User: An arginine on a helix of my target, a YraN family protein from Coriobacteriia, faces the nanobody I am starting from. How does the nanobody engage it and its surroundings?

Target: MADDLKTGDRMARAAMTTEPMAKKIAERYLASRGYEILARDWRCGGESVDIVAKDGDVAVLVDVAAGGGELGGEFAEVEAAADRLVRAAELFCDRFDIERGACRIDCLRFRLRDRDHATIRHYIGAGGVEPAC

Starting nanobody: QVQLVESGGGLVQSGDSLRLSCTASGRPVRFLWMGWYRQAPGKRRELVADIASDGNPNYADSVKGRFTISRDNTKDTVYLQMNSLKPEDTAVYYCNALDEEHLDLYWGKGTQVTVSS

Backbone model:
Amino acid sequence: MADDLKTGDRMARAAMTTEPMAKKIAERYLASRGYEILARDWRCGGESVDIVAKDGDVAVLVDVAAGGGELGGEFAEVEAAADRLVRAAELFCDRFDIERGACRIDCLRFRLRDRDHATIRHYIGAGGVEPAC
Amino acid sequence: QVQLVESGGGLVQSGDSLRLSCTASGRPVRFLWMGWYRQAPGKRRELVADIASDGNPNYADSVKGRFTISRDNTKDTVYLQMNSLKPEDTAVYYCNALDEEHLDLYWGKGTQVTVSS
């Protein structure tokens, strides 16, 4: 009984929350929040970023992942993901002549609530980079 | 809580048309970014079309010119008109809604579309 439910949940999550699909939904989410999408799957110097967006005057490098666990474990995972993007943010700012304080790292995580429902968690400024101001 | 119910799937021949419907309850459709995704056997679920709350549509390249997404806010329903169907369009089609106010994402249970040659 419990094993069947867990198996069904894993299959439903895989069907609903694949990384390419999560990126498409993340773009819709960011657009609905007023962000301008600047690039998808941006790559430079061996680094890659799922979405580059603009929140007002701030460039935002966004890391997207689906299927996150409990919130506590998710915080640690988000911190690690943001740390990996610090070099990408440096390369992005250098390439486009952007002050580091005008660039931000965000993480978007989809948390499965049941088979047909997920919540979106948006971790703003996850990389420890202070925005300009 | 939003619930989504798809209808209109079926078995058709290549070149035929079908119209899928997705009716939302628990939240007026005018507040939802609605979309259609599909999943063929052995493949990942992929975007087919979506429509913003303001009515602006977006399509996957593989369906541009053949499929049209639309919304009827008075019936809380979103439609997918599928013309010139091909065997590769065979899939389970899932309705999807993004609730912008509550930051929630919902899926329907899907409706099967089968296109024979």

Advisor: Every structure here is predicted, and the binding verdicts come from scoring those modelled interfaces, not from measurement. Numbering runs sequentially along each chain, without an antibody scheme.

That arginine is the target's R28. It forms a salt bridge with the nanobody's D50 and also meets W33, N96 and L98. Nearby, the nanobody's CDR3 runs along a target strand, with L103, L105 and W107 making backbone hydrogen bonds to target I120, A118 and D116. The starting nanobody is our first baseline.

User: The nanobody's E100, in CDR3, rests against target S32. Does E100D weaken the interaction?

Advisor: No, the predicted interaction tightens, and this design becomes the baseline. D100 still touches S32, now hydrogen bonds to it, and adds a backbone hydrogen bond with target R33. The shorter side chain probably places its carboxylate better against this end of the helix.

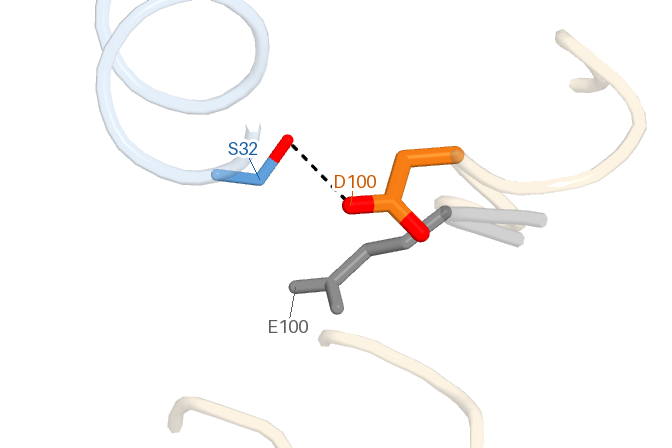
E100D beside target S32, with the old side chain gray, the new one orange and target residues blue. Here and below, any dashes link polar atoms that lie close in one sampled model; some don't hold up in repeat predictions, and the text doesn't count them.

User: W33 in CDR1 covers target R28, A31 and S32, while N58 in CDR2 has no lasting contact. Should I prioritize W33M with N58Y?

Advisor: Yes, predicted binding rises sharply, and both swaps enter the baseline. M33 keeps R28 and S32, while Y58 and the framework's L47 now lie against R28, which L98 leaves. D100 also meets target Y29. An aromatic ring suits arginine's flat guanidinium group, and flexible methionine may let the surfaces settle together, but neither swap can take the credit alone.

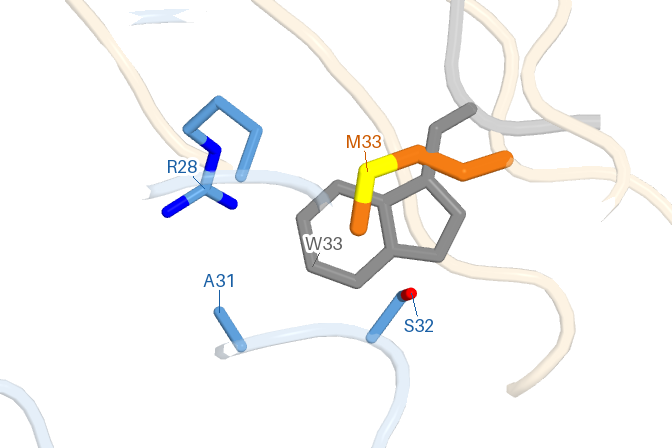
W33M with target R28, A31 and S32.

User: M33 touches target R28 and S32. In CDR3, L98 touches target Y29, and Y106 touches target H117. What does combining M33L, L98K and Y106L do to affinity?

Advisor: It lowers predicted affinity steeply, so the baseline stays. The design has no reliable modelled placement, leaving no new contacts to read. Lysine may be unwelcome in a partly buried spot near the target's positive R28, though any of the swaps could contribute.

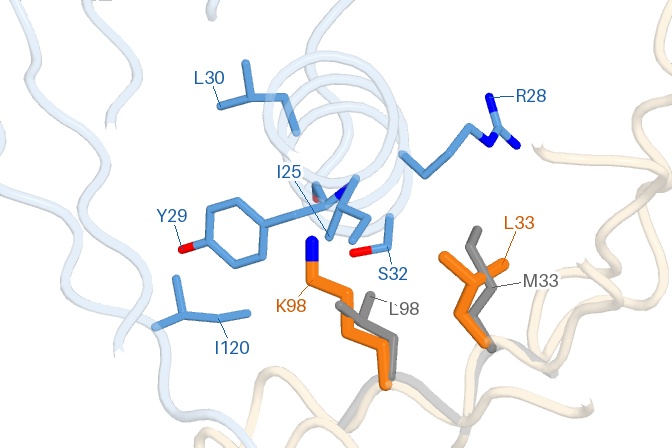
L98K and M33L laid onto the baseline's pose, near target R28, Y29 and S32.

User: N56 in CDR2 makes no regular contact. D100 meets target Y29, S32 and R33, and D104 in CDR3 hydrogen bonds to target H117. Does the set N56T, D100E and D104E weaken the interaction?

Advisor: No, the modelled interaction strengthens, and all three swaps carry forward into the baseline. E104 keeps the H117 bond and reaches target T119, while the framework's R45 and Y94 engage target M16. T56 stays clear of the target, and E100 only grazes S32 and R33. The extra reach of E104 is a plausible cause, though it is not isolated. The design improves even while undoing the earlier swap at 100, so the bond to S32 appears dispensable.

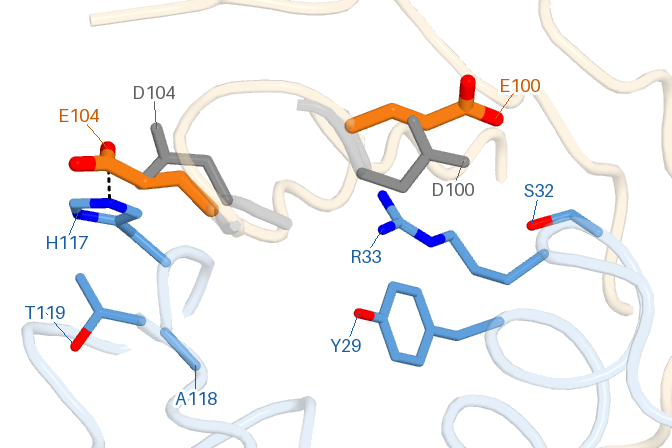
D104E and D100E with target S32, R33, H117 and T119.

User: L105 in CDR3 nestles among target T17, I25, F110 and A118. Should I prioritize L105M?

Advisor: No, deprioritize it, because predicted binding falls. M105 keeps the backbone bond to A118, but its packing shrinks to I25, and R45 and Y94 let go of target M16. Branched leucine probably fills this largely hydrophobic hollow better than a slender methionine does.

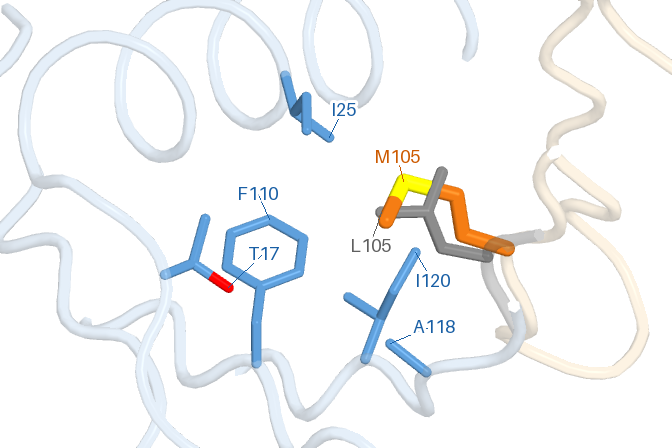
L105M among target T17, I25, F110 and A118.

User: Still on that baseline, L103 in CDR3 lies against target Y29 and I120. What does L103H do to affinity?

Advisor: It lowers the computed affinity, and leucine stays. H103 keeps its packing and backbone bond with I120, but trades packing against Y29 for a hydrogen bond to it. The neighboring E104 also loses target T119. A polar ring seems a poor substitute for a greasy side chain here, even with a new bond.

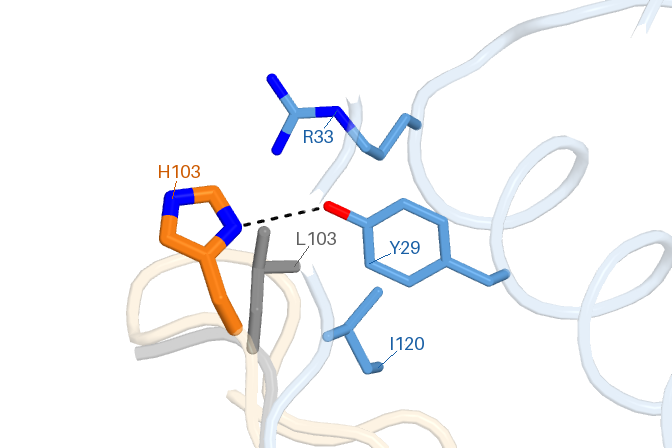
L103H with target Y29, R33 and I120.

User: M33 leans on target R28, D50 in CDR2 forms the salt bridge to it, and L98 touches target Y29. Does combining M33Q, D50E and L98W weaken the interaction?

Advisor: Yes, the predicted weakening is large, and the baseline stands. No dependable complex emerges, so the cause is uncertain. A longer acid could misalign the salt bridge, tryptophan could crowd the helix, and glutamine puts a polar group where methionine offered a nonpolar one.

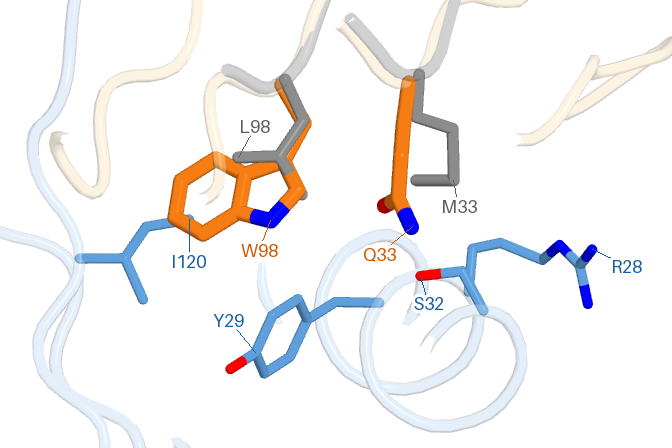
L98W and M33Q superimposed on the baseline's pose, beside target R28, Y29 and S32.

User: Y58 contacts target R28, L98 contacts target Y29, and L105 sits by target I25 and F110 while bonding to the backbone of A118. Should I prioritize Y58F, L98K and L105P together?

Advisor: No, expected binding falls a long way, and none is kept. The prediction cannot place this nanobody with confidence. Proline lacks the backbone NH used in strand pairing, which makes L105P a natural suspect. However, L98K also appears in an earlier design that falls sharply, and the effect of Y58F is unknown.

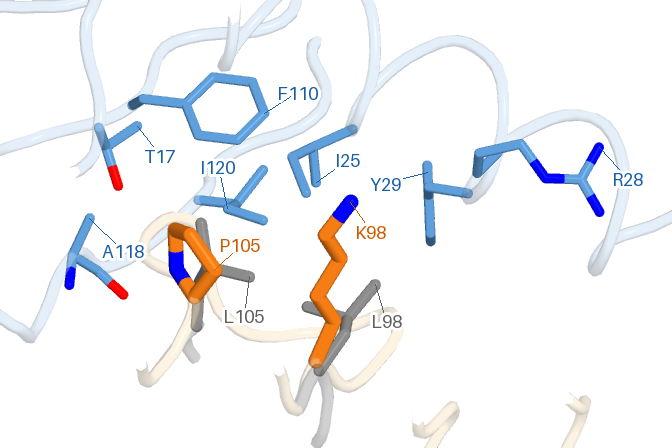
L105P and L98K laid onto the baseline's pose, with target I25, Y29, F110 and A118.

User: Back at L103, which touches target Y29 and I120, what does L103W do to affinity?

Advisor: It lowers predicted affinity greatly, so it is not kept. W103 retains those partners and reaches target R28 and S32 as well, but the interface rearranges. The nanobody's D50 switches its salt bridge from R28 to target K24, E100 pairs with R28 instead, and L47 loses R28. The bulky ring likely gains its contacts by disturbing the fit around the arginine.

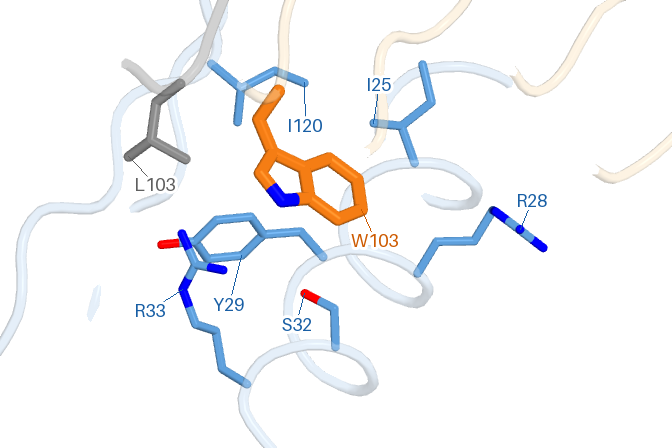
L103W with target R28, Y29, S32 and I120.

User: Does L103V, at the same spot beside target Y29 and I120, weaken the interaction?

Advisor: Yes, it weakens the modelled interaction, and the baseline is unchanged. V103 keeps the same partners and the backbone bond, so the contacts do not explain the drop. Valine may simply fill the space less well. Taken with histidine and tryptophan, this suggests that both size and nonpolar character matter.

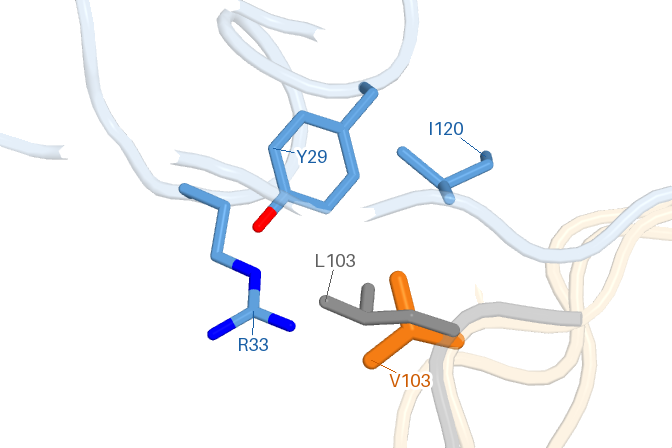
L103V with target Y29, R33 and I120.

User: A52 in CDR2 only brushes target S32, and Y106 lies against target H117. Should I prioritize A52S with Y106R?

Advisor: There is no particular reason to, since predicted binding is about the same, and the baseline remains. S52 stays at the fringe. R106 keeps contact with H117 and adds a hydrogen bond to it, while the framework's K109 loses its salt bridge with target D116. These changes may offset each other, or may each matter little.

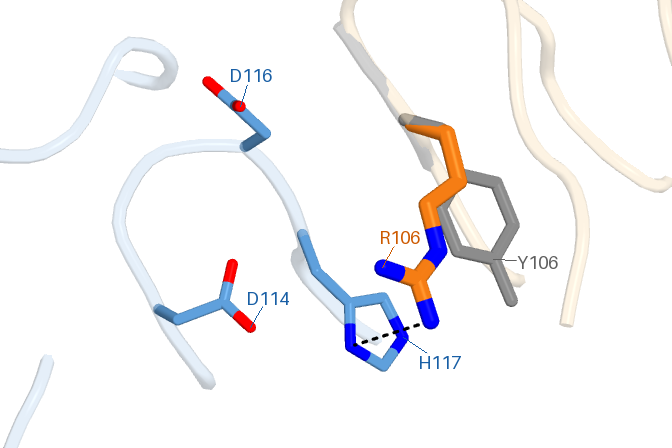
Y106R near target D114, D116 and H117.

User: With Y106 still against target H117, what does Y106W do to affinity?

Advisor: Nothing meaningful. Computed affinity holds steady, and tyrosine stays. W106 rests on H117 much as tyrosine does, suggesting that the extra ring surface finds nothing more to grip.

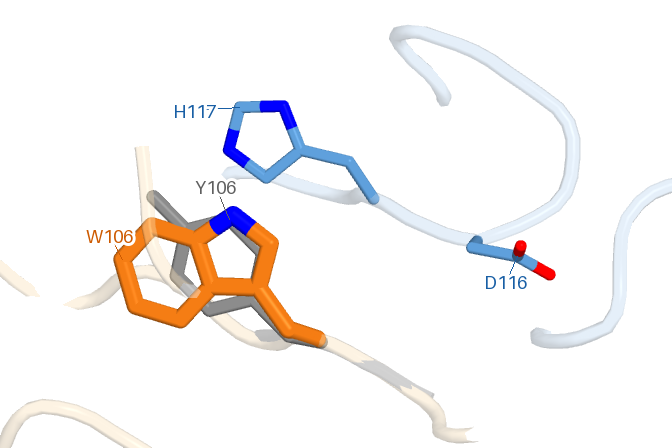
Y106W beside target D116 and H117.

User: A52 skims target S32, L98 touches target Y29, and L103 touches target Y29 and I120. Does the set A52I, L98F and L103I weaken the interaction?

Advisor: Yes, predicted binding drops severely, and the baseline holds. There is no trustworthy pose to inspect. Added bulk at 52 or 98 could crowd the helix, and isoleucine branches close to the backbone, as valine does at 103. All three swaps are hydrophobic, so greasiness alone does not seem sufficient.

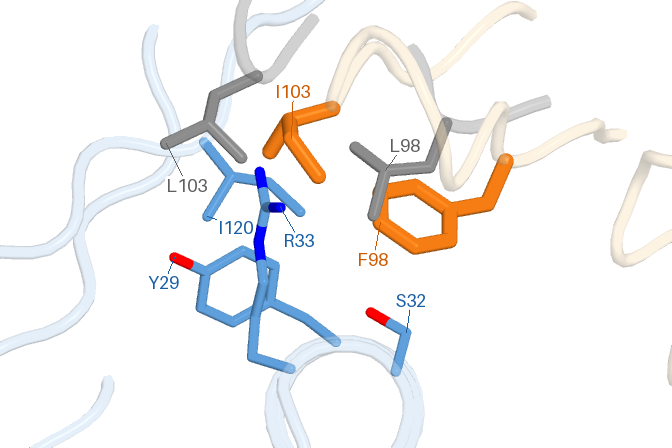
L103I and L98F laid onto the baseline's pose, near target Y29, S32 and I120.

User: Should I prioritize Y106R by itself, replacing the tyrosine that meets target H117?

Advisor: Nothing argues for it, as expected binding is essentially unchanged, and the baseline stays. R106 touches H117, here without the hydrogen bond. Tyrosine, tryptophan and arginine perform alike, probably because each can lay a flat group against the histidine. The comparison also suggests that A52S does little.

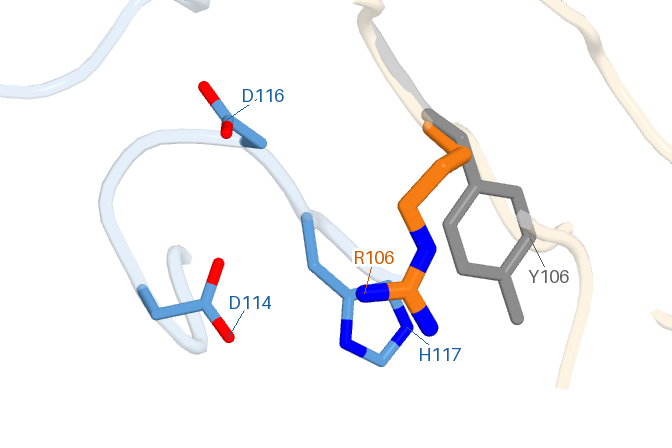
Y106R alone, with target D114, D116 and H117.

User: E104 hydrogen bonds to target H117 and lies against target T119. What does E104S do to affinity?

Advisor: It lowers predicted affinity markedly, so glutamate stays. S104 still bonds to H117 but no longer reaches T119. Further off, L105 loses target T17, and both the R45 hydrogen bond and the Y94 contact with target M16 disappear. A bond to H117 is apparently not enough, and glutamate's length or charge may help seat this whole stretch.

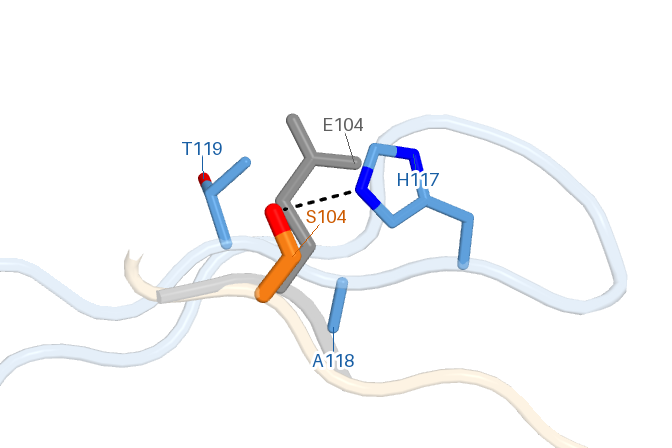
E104S with target H117, A118 and T119.

User: Which design comes out best overall?

Advisor: It is the baseline carrying W33M, N56T, N58Y and D104E, with position 100 back at its original glutamate. It is predicted to bind far better than the start, with a confidently modelled interface.

Final nanobody: QVQLVESGGGLVQSGDSLRLSCTASGRPVRFLMMGWYRQAPGKRRELVADIASDGTPYYADSVKGRFTISRDNTKDTVYLQMNSLKPEDTAVYYCNALDEEHLELYWGKGTQVTVSS

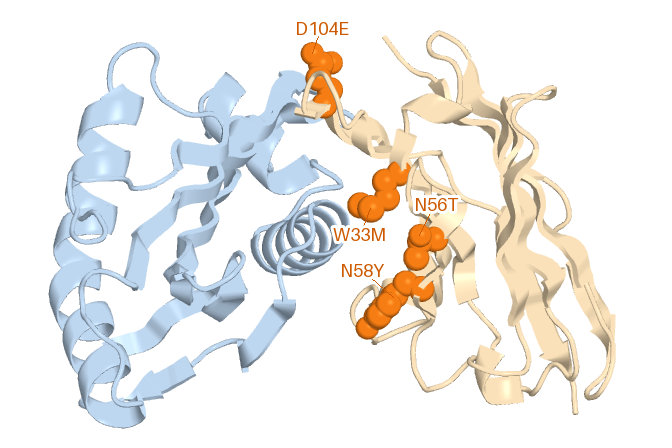
The whole final complex, with the target pale blue, the nanobody pale orange and side chains that differ from the start as orange spheres.

User: What does this target want from a binder?

Advisor: The predictions favor a CDR3 that pairs backbone to backbone with target D116, A118 and I120. Along it, they favor leucine at 103 against target Y29 and I120, glutamate at 104 spanning target H117 and T119, and leucine at 105 beside target I25 and F110. The nanobody's W107 and nearby framework cover target M16 and M21, although no swap tests them.

Around target R28, the favored arrangement is the nanobody's D50 salt bridge, surrounded by M33, L47 and Y58. Position 106 accepts tyrosine, tryptophan or arginine, and either acid is workable at 100.

The predictions argue against polar, smaller or much bulkier residues at 103, serine at 104, and methionine at 105. They also suggest keeping L98, since every design replacing it loses its pose, though always alongside other swaps.